Side-chain swaps in a nanobody against a Treponema Cro/C1-type protein

Target, a Cro/C1-type HTH DNA-binding domain-containing protein from Treponema: MNLSAYIKQQGISVYSLSKKSAVPYTTLCSICNGTADVMECRVNTLVKIADSLGVNLLDLINSSLALPQKYNFINDEIRIEFTDLPKALKNTIKELEEYDRNNDTMFYECADMLYMMADRFLKDGAIDSETRDKLIMKYPIA

Starting binder, a 113-residue nanobody: QVQLQESGGGLVQPGGSLRLSCAASGTISSKSIMGWYRQAPGKERELVASIFSSGNTYYAESVEGRFTISRDNVKNTLYLQMNSLKPEDTAMYYCRDYRYNSWGQGTQVTVSS

The target site is mostly helical. Met106, Cys110, Met113, Met116 and Met117 form a hydrophobic patch, accompanied by acidic Glu95, Glu98, Glu109 and loop residue Asp104, and by basic Arg120 and Lys123. Numbering is sequential along each chain rather than by an antibody scheme.

Each mutant makes its swaps in the binder that is the running best, initially the starting design. All structures and binding effects here are computed estimates that only experiments could confirm.

Problem 1. In CDR2, Phe52 rests against target Thr92, Glu95, Cys110 and Met113. In CDR3, Arg99 forms a salt bridge with target Asp104 and touches Met106. Does Phe52→Ile + Arg99→Gly make the association less stable? Solution. Yes, it is predicted to be far less stable. No reliable binding arrangement emerges. Glycine cannot make the salt bridge, which may matter, but either swap could be responsible.

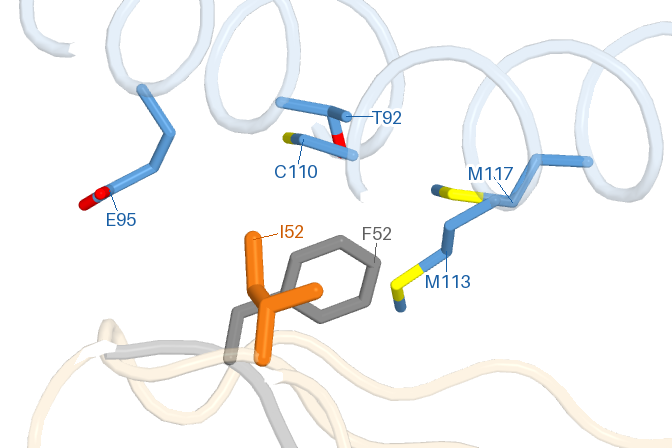
Phe52→Ile, with the old side chain in gray, the new one in orange, and target Thr92, Glu95, Cys110, Met113 and Met117 in blue. In every panel, a dashed line is a polar contact in that particular model; some don't hold up in repeat predictions, and the text doesn't count them.

Problem 2. Next to Phe52 and its hydrophobic contacts, binder Ser53 hydrogen-bonds to target Glu95 through both backbone and side chain. Would Phe52→Leu + Ser53→Ala bind less well than the running best? Solution. No, it is predicted to bind better, and both swaps carry forward. Leu52 trades target Cys110 for Met117, and Ala53 keeps the backbone bond. Binder Ile33 gains target Glu109, while Lys31 loses its salt bridge to target Glu98. Leucine may fit this surface better, though its effect is not isolated.

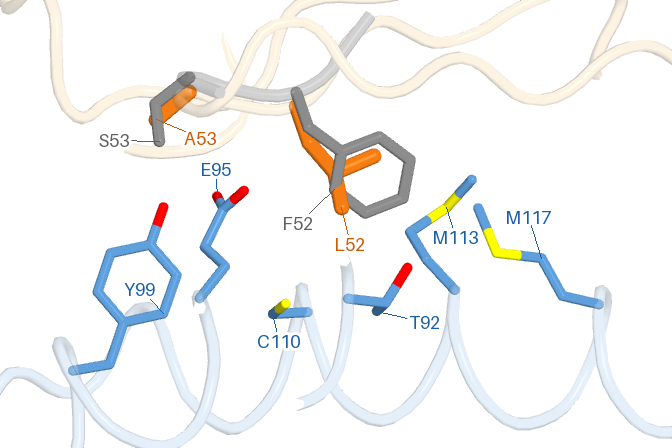
Phe52→Leu + Ser53→Ala beside target Thr92, Glu95, Cys110, Met113 and Met117.

Problem 3. Ile33 in CDR1 contacts target Met106, Glu109 and Cys110, while Leu52 meets target Thr92, Glu95, Met113 and Met117. Could Ile33→Met + Leu52→Val cost the binder some grip? Solution. Yes, the predicted grip loosens greatly. There is no dependable structure to inspect. Both positions stay hydrophobic, which suggests that shape matters too.

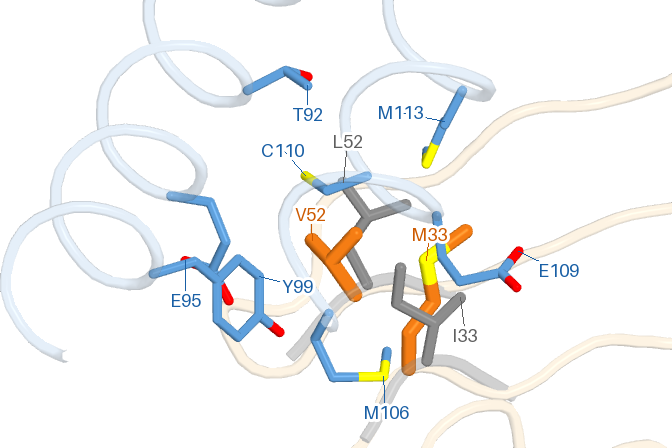
Ile33→Met + Leu52→Val with target Thr92, Glu95, Met106, Glu109, Cys110 and Met113.

Problem 4. Asn56 in CDR2 hydrogen-bonds to target Thr92 and the backbone of Ala88, and binder Leu52 also touches Thr92. Is Leu52→Arg + Asn56→Thr worse at binding than the running best? Solution. Yes, it is computed to be far worse. Its placement is uncertain, but burying a charged arginine against methionines could be costly, even with target Glu95 nearby.

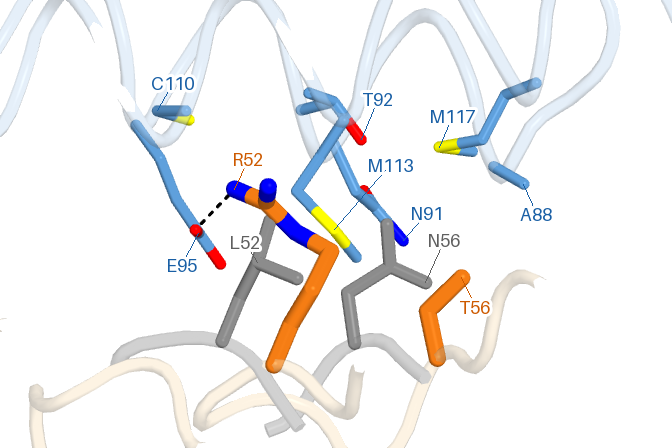
Leu52→Arg + Asn56→Thr near target Ala88, Thr92, Glu95, Met113 and Met117.

Problem 5. Ile33 and CDR3's Tyr98 both lean on target Glu109. Does Ile33→Leu + Tyr98→Ile lose or gain affinity relative to the running best? Solution. It loses a great deal of predicted affinity. No trustworthy contacts are available to explain this. Moving the branch at position 33 or replacing the ring at 98 might disturb the fit.

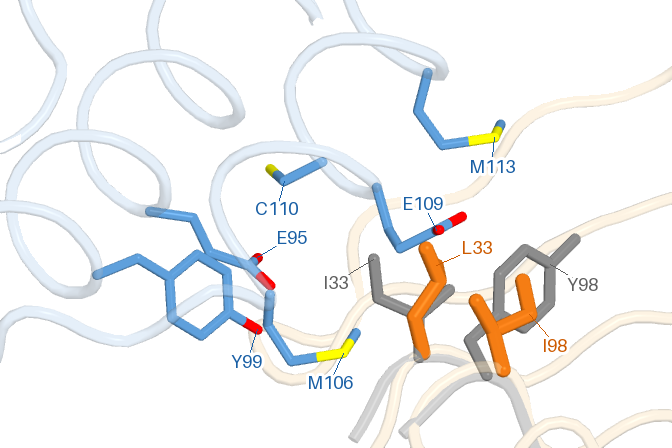
Ile33→Leu + Tyr98→Ile with target Met106, Glu109, Cys110 and Met113.

Problem 6. Ser54 in CDR2 hydrogen-bonds to target Glu95 through backbone and hydroxyl, and Tyr98 touches target Glu109. Is Ser54→Asp + Tyr98→Leu likely to harm binding? Solution. Yes, the expected harm is large. The mutant finds no convincing position on the target. Aspartate would put a negative charge beside Glu95, a plausible source of repulsion, although Leu98 may contribute.

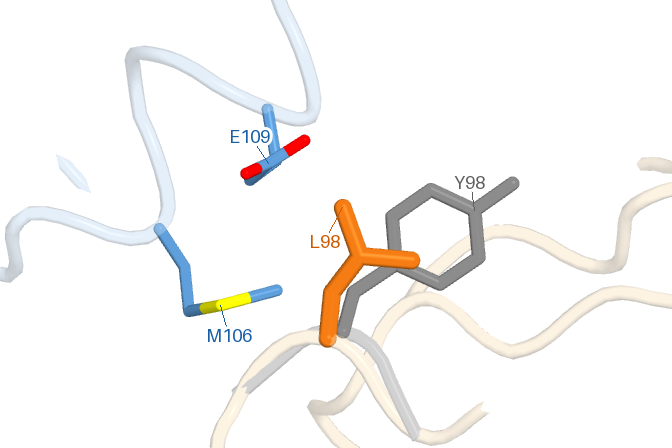
Tyr98→Leu, laid onto the earlier design's pose, beside target Met106 and Glu109.

Problem 7. Ile33 and Arg99 share target Met106, and Arg99 pairs with target Asp104. Does Ile33→Trp + Arg99→Lys make the association less stable? Solution. Yes, modelled stability falls. Trp33 keeps isoleucine's partners and adds target Met113, but Lys99 only grazes Met106 and makes no salt bridge. Binder Tyr58 also loses a hydrogen bond to target Arg120. Positive charge alone may not replace arginine's reach and geometry.

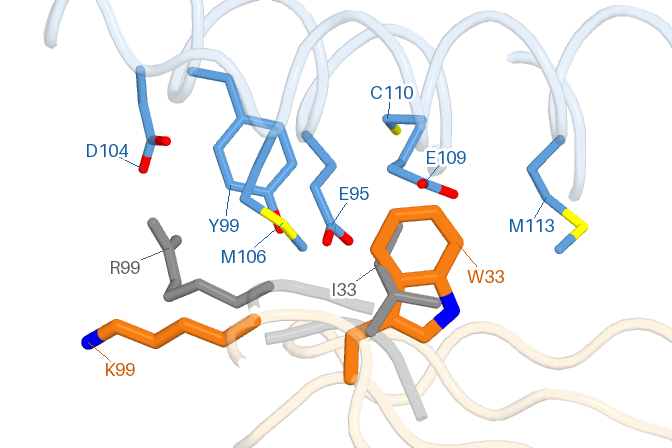
Ile33→Trp + Arg99→Lys among target Asp104, Met106, Glu109, Cys110 and Met113.

Problem 8. Tyr59 in CDR2 makes a backbone hydrogen bond to target Arg120, and Tyr98 lies against target Glu109. Would Tyr59→Ala + Tyr98→Ala bind less well than the running best? Solution. No, it is predicted to bind better and becomes the running best. The alanines preserve both interactions, and framework Leu47 picks up target Met113. Neither ring appears necessary, though the contacts do not clearly explain the gain.

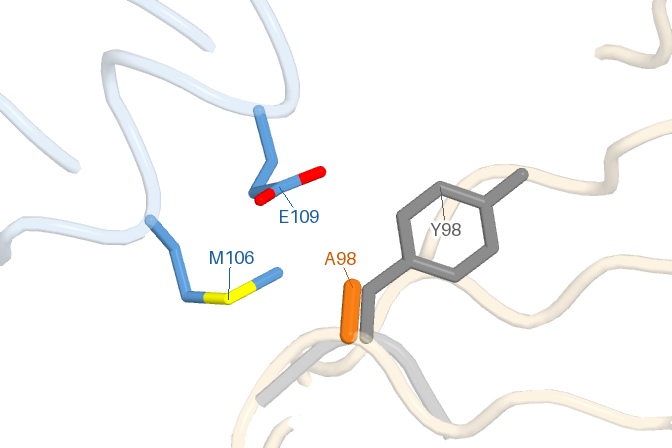
Tyr98→Ala next to target Met106 and Glu109.

Problem 9. Tyr58 in CDR2 covers target Met113, Met116 and Met117 and hydrogen-bonds to Arg120, while binder Arg99 holds target Asp104. Could Tyr58→Ile + Arg99→Pro cost some grip? Solution. Yes, the computed grip is much looser. The complex cannot be modelled with confidence. Neither new side chain can supply the old polar interaction, and proline may also distort CDR3.

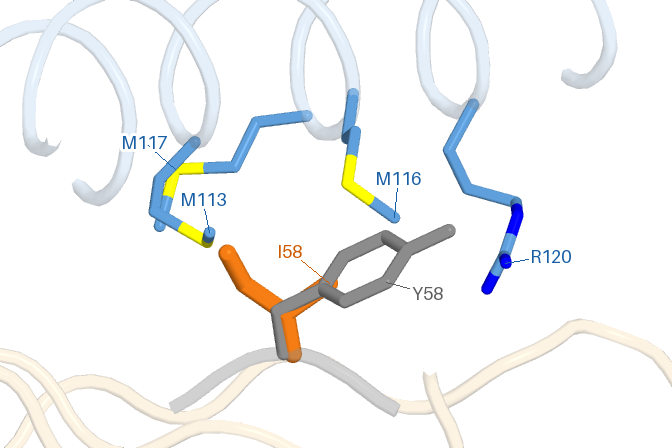
Tyr58→Ile with target Met113, Met116, Met117 and Arg120.

Problem 10. Ser50 in CDR2 touches target Met113, one of the methionines under binder Tyr58. Is Ser50→Trp + Tyr58→Leu worse at binding than the running best? Solution. Yes, it is predicted to be far worse. Trp50 reaches target Asp112, Met113 and Met116, while Leu58 keeps the methionines but lacks the bond to target Arg120. Binder Leu47 leaves Met113. Crowding by tryptophan or loss of tyrosine's ring and hydroxyl could outweigh the added contact.

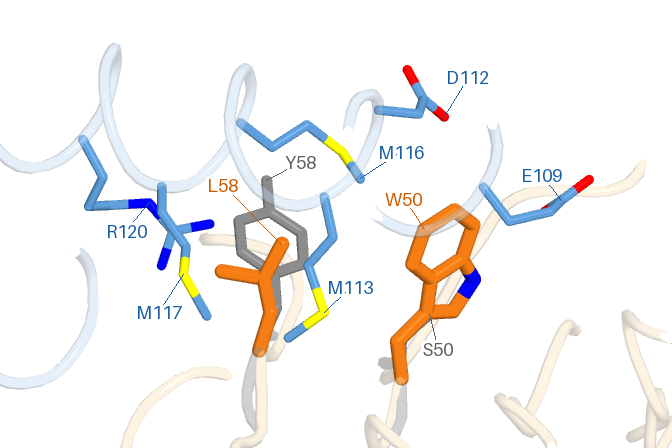
Ser50→Trp + Tyr58→Leu beside target Asp112, Met113, Met116, Met117 and Arg120.

Problem 11. Ile33 sits on target Met106, Glu109 and Cys110, and Ala59 bonds through its backbone to target Arg120. Does Ile33→Leu + Ala59→Leu lose or gain affinity? Solution. It loses predicted affinity. Leu59 retains the backbone bond, but Leu33 gives up Met106 and Cys110 for target Met113, which binder Leu47 and Ser50 no longer touch. The shifted packing at position 33 seems the likelier cause.

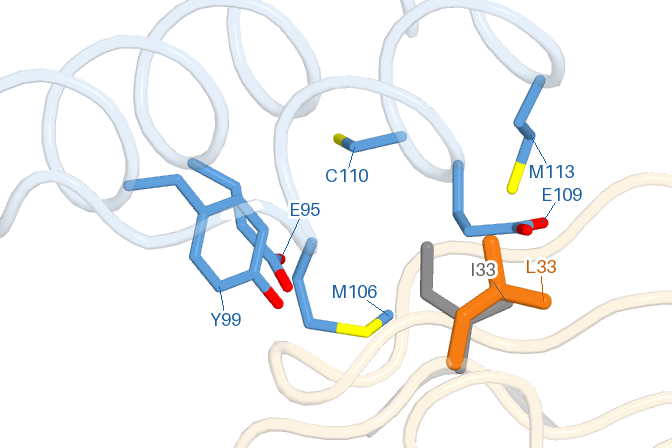
Ile33→Leu near target Met106, Glu109, Cys110 and Met113.

Problem 12. Ile33 covers the Met106 side of the target's patch, and Tyr58 covers the Met116 side while bonding to target Arg120. Is Ile33→Leu + Tyr58→Trp likely to harm binding? Solution. Yes, harm is predicted. Leu33 again leaves target Met106 and Cys110. Trp58 keeps tyrosine's methionine contacts without the Arg120 bond. Either loss could account for the decline.

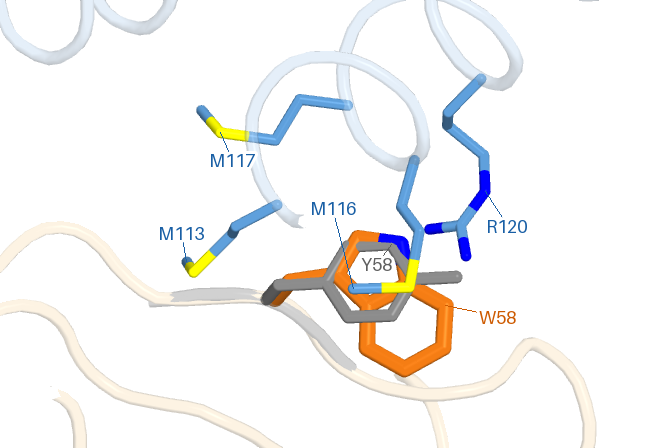
Tyr58→Trp against target Met113, Met116, Met117 and Arg120.

Problem 13. Lys31 in CDR1 makes a backbone hydrogen bond to target Tyr99, and Asn56 bonds to target Ala88 and Thr92. Does Lys31→Arg + Asn56→Gly make the association less stable? Solution. No, it is predicted to become more stable, and both swaps are kept. Arg31 retains the backbone bond and restores the salt bridge with target Glu98. Gly56 gives up asparagine's bonds and merely brushes target Met113. The bridge may outweigh those losses, or glycine may relax the loop.

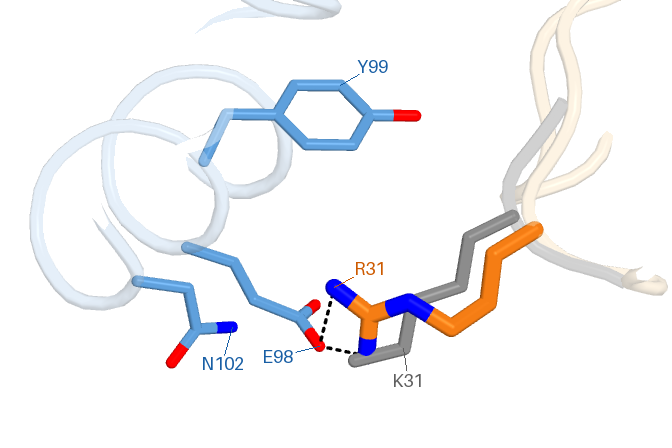
Lys31→Arg with target Glu98, Tyr99 and Asn102.

Problem 14. Ile51 in CDR2 has only marginal contact with target Met113, while Leu52 now meets target Thr92, Glu95 and Met113. Would Ile51→Lys + Leu52→Tyr bind less well than the running best? Solution. Yes, it is expected to bind much less well. Lys51 finds no lasting partner, Tyr52 trades target Thr92 for Met117, and framework Glu61 loses its salt bridge with target Lys123. Since phenylalanine was tolerated at 52, the added hydroxyl or lysine's effect on the nanobody's own packing may be responsible.

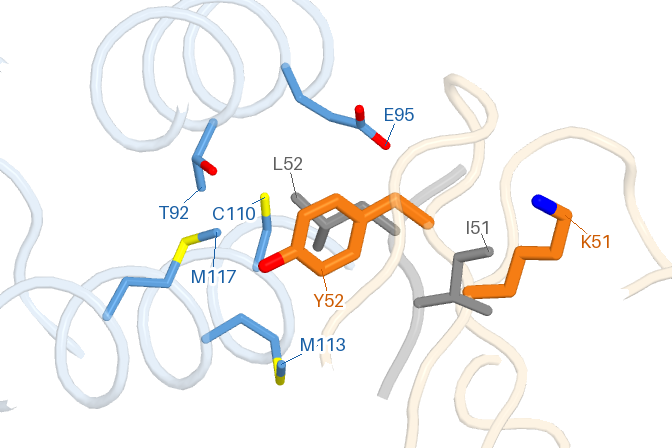
Ile51→Lys + Leu52→Tyr near target Thr92, Glu95, Met113 and Met117.

Problem 15. Tyr58 joins the target's methionine patch and Arg120, and Arg99 engages target Asp104 and Met106. Could Tyr58→Gln + Arg99→Glu cost some grip? Solution. Yes, the predicted grip weakens sharply. No credible bound structure results. Glutamine probably covers methionines poorly, and glutamate would bring a like charge toward Asp104.

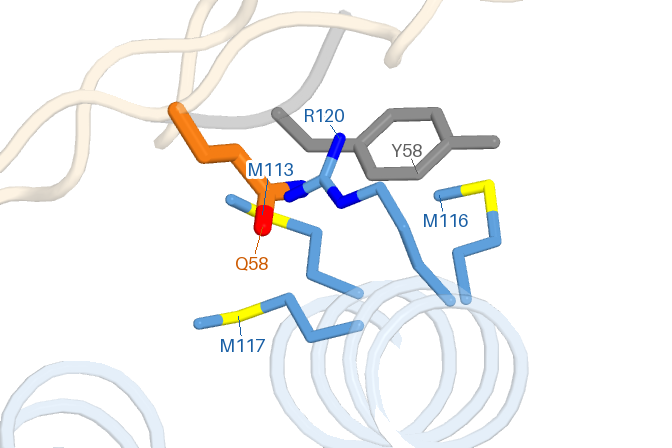
Tyr58→Gln beside target Met113, Met116, Met117 and Arg120.

Problem 16. Ile33 touches target Met106, Glu109 and Cys110, and Arg99 bridges to target Asp104. Is Ile33→Leu + Arg99→Lys worse at binding than the running best? Solution. Yes, it is computed to be far worse. Leu33 contacts only target Glu109 and Met113, and Lys99 rests on Met106 without the bridge. Two conservative swaps may compound each other by weakening the same region.

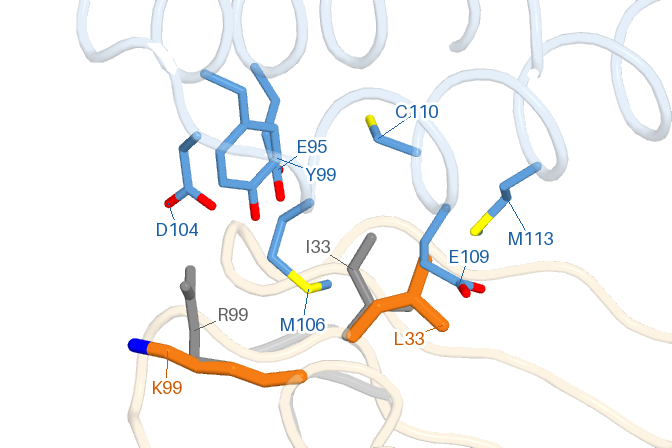
Ile33→Leu + Arg99→Lys with target Asp104, Met106, Glu109, Cys110 and Met113.

Problem 17. In CDR1, Arg31 engages target Glu98 and Tyr99, and Ile33 meets target Met106, Glu109 and Cys110. Does Arg31→Ser + Ile33→Phe lose or gain affinity? Solution. Its predicted affinity drops. Ser31 keeps only the backbone bond to Tyr99. Phe33 adds target Met113, but binder Leu52 and Tyr58 lose it, and binder Glu61 leaves target Lys123 and sits near the like-charged Asp124. The missing Glu98 bridge, displacement by the ring, or both may explain the drop.

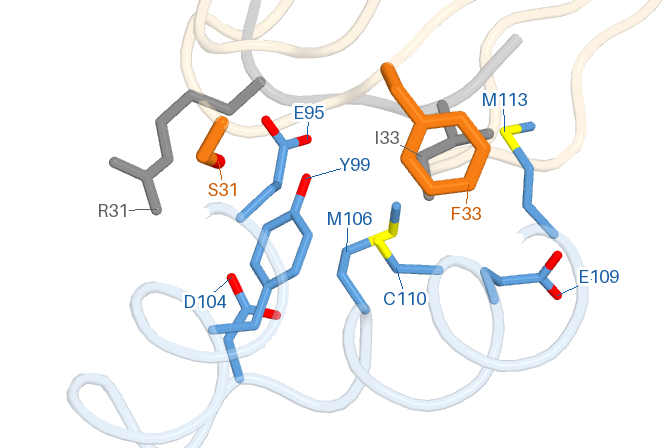
Arg31→Ser + Ile33→Phe among target Tyr99, Met106, Glu109, Cys110 and Met113.

Problem 18. Ile33 and Arg99 both contact target Met106, with Arg99 also paired to target Asp104. Is Ile33→Phe + Arg99→Ile likely to harm binding? Solution. Yes, severe harm is predicted. Phe33 adds target Tyr99 and Met113, while Ile99 keeps Met106 but cannot form a salt bridge. Binder Leu47, Ser50 and Leu52 each lose packing, and Glu61 again approaches target Asp124. The ring may nudge the interface out of register, adding to the cost of the lost bridge.

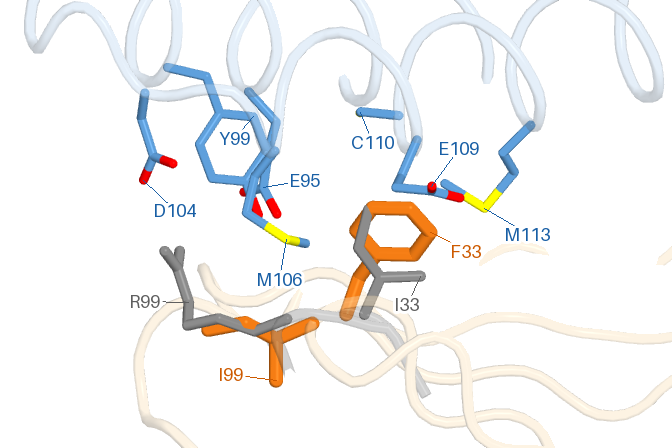
Ile33→Phe + Arg99→Ile with target Tyr99, Asp104, Met106, Glu109 and Met113.

The overall best is mutant 13, carrying Lys31→Arg + Phe52→Leu + Ser53→Ala + Asn56→Gly + Tyr59→Ala + Tyr98→Ala. It is predicted to bind far better than the starting design, with a confidently modelled interface.

Final sequence: QVQLQESGGGLVQPGGSLRLSCAASGTISSRSIMGWYRQAPGKERELVASILASGGTYAAESVEGRFTISRDNVKNTLYLQMNSLKPEDTAMYYCRDARYNSWGQGTQVTVSS

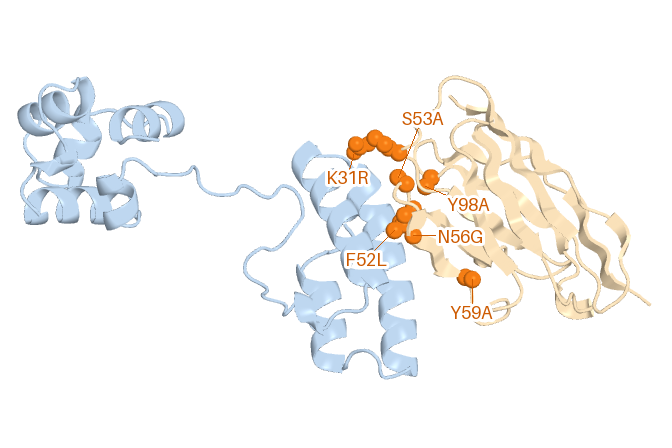
The whole final complex, with the target in pale blue, the binder in pale orange and side chains that differ from the start as orange spheres.

What does this target want? Because the swaps come in pairs, preferences at single positions are inferences. The predictions favor closely fitted hydrophobic cover for the target's methionine patch: isoleucine at binder position 33 against Met106 and Cys110, leucine at 52 against Met113, and tyrosine at 58 across Met113, Met116 and Met117, with a hydrogen bond to Arg120.

Around that core they favor complementary charges, notably arginines at binder positions 31 and 99 for target Glu98 and Asp104. Binder Arg96, Glu61 and Glu64 pair with target Glu109, Lys123 and Arg120, respectively, though no mutant tests them. Serine at 54 supplies a hydroxyl for target Glu95, while alanine suffices at 53, 59 and 98, and glycine at 56.

The predictions argue against replacing binder Ile33, Tyr58 or Arg99, even with close relatives. They also disfavor mutants with isoleucine, valine, arginine or tyrosine at 52, tryptophan at 50, lysine at 51 or aspartate at 54. Keeping the fit and the salt bridges appears to matter more than touching more of the target with a larger side chain.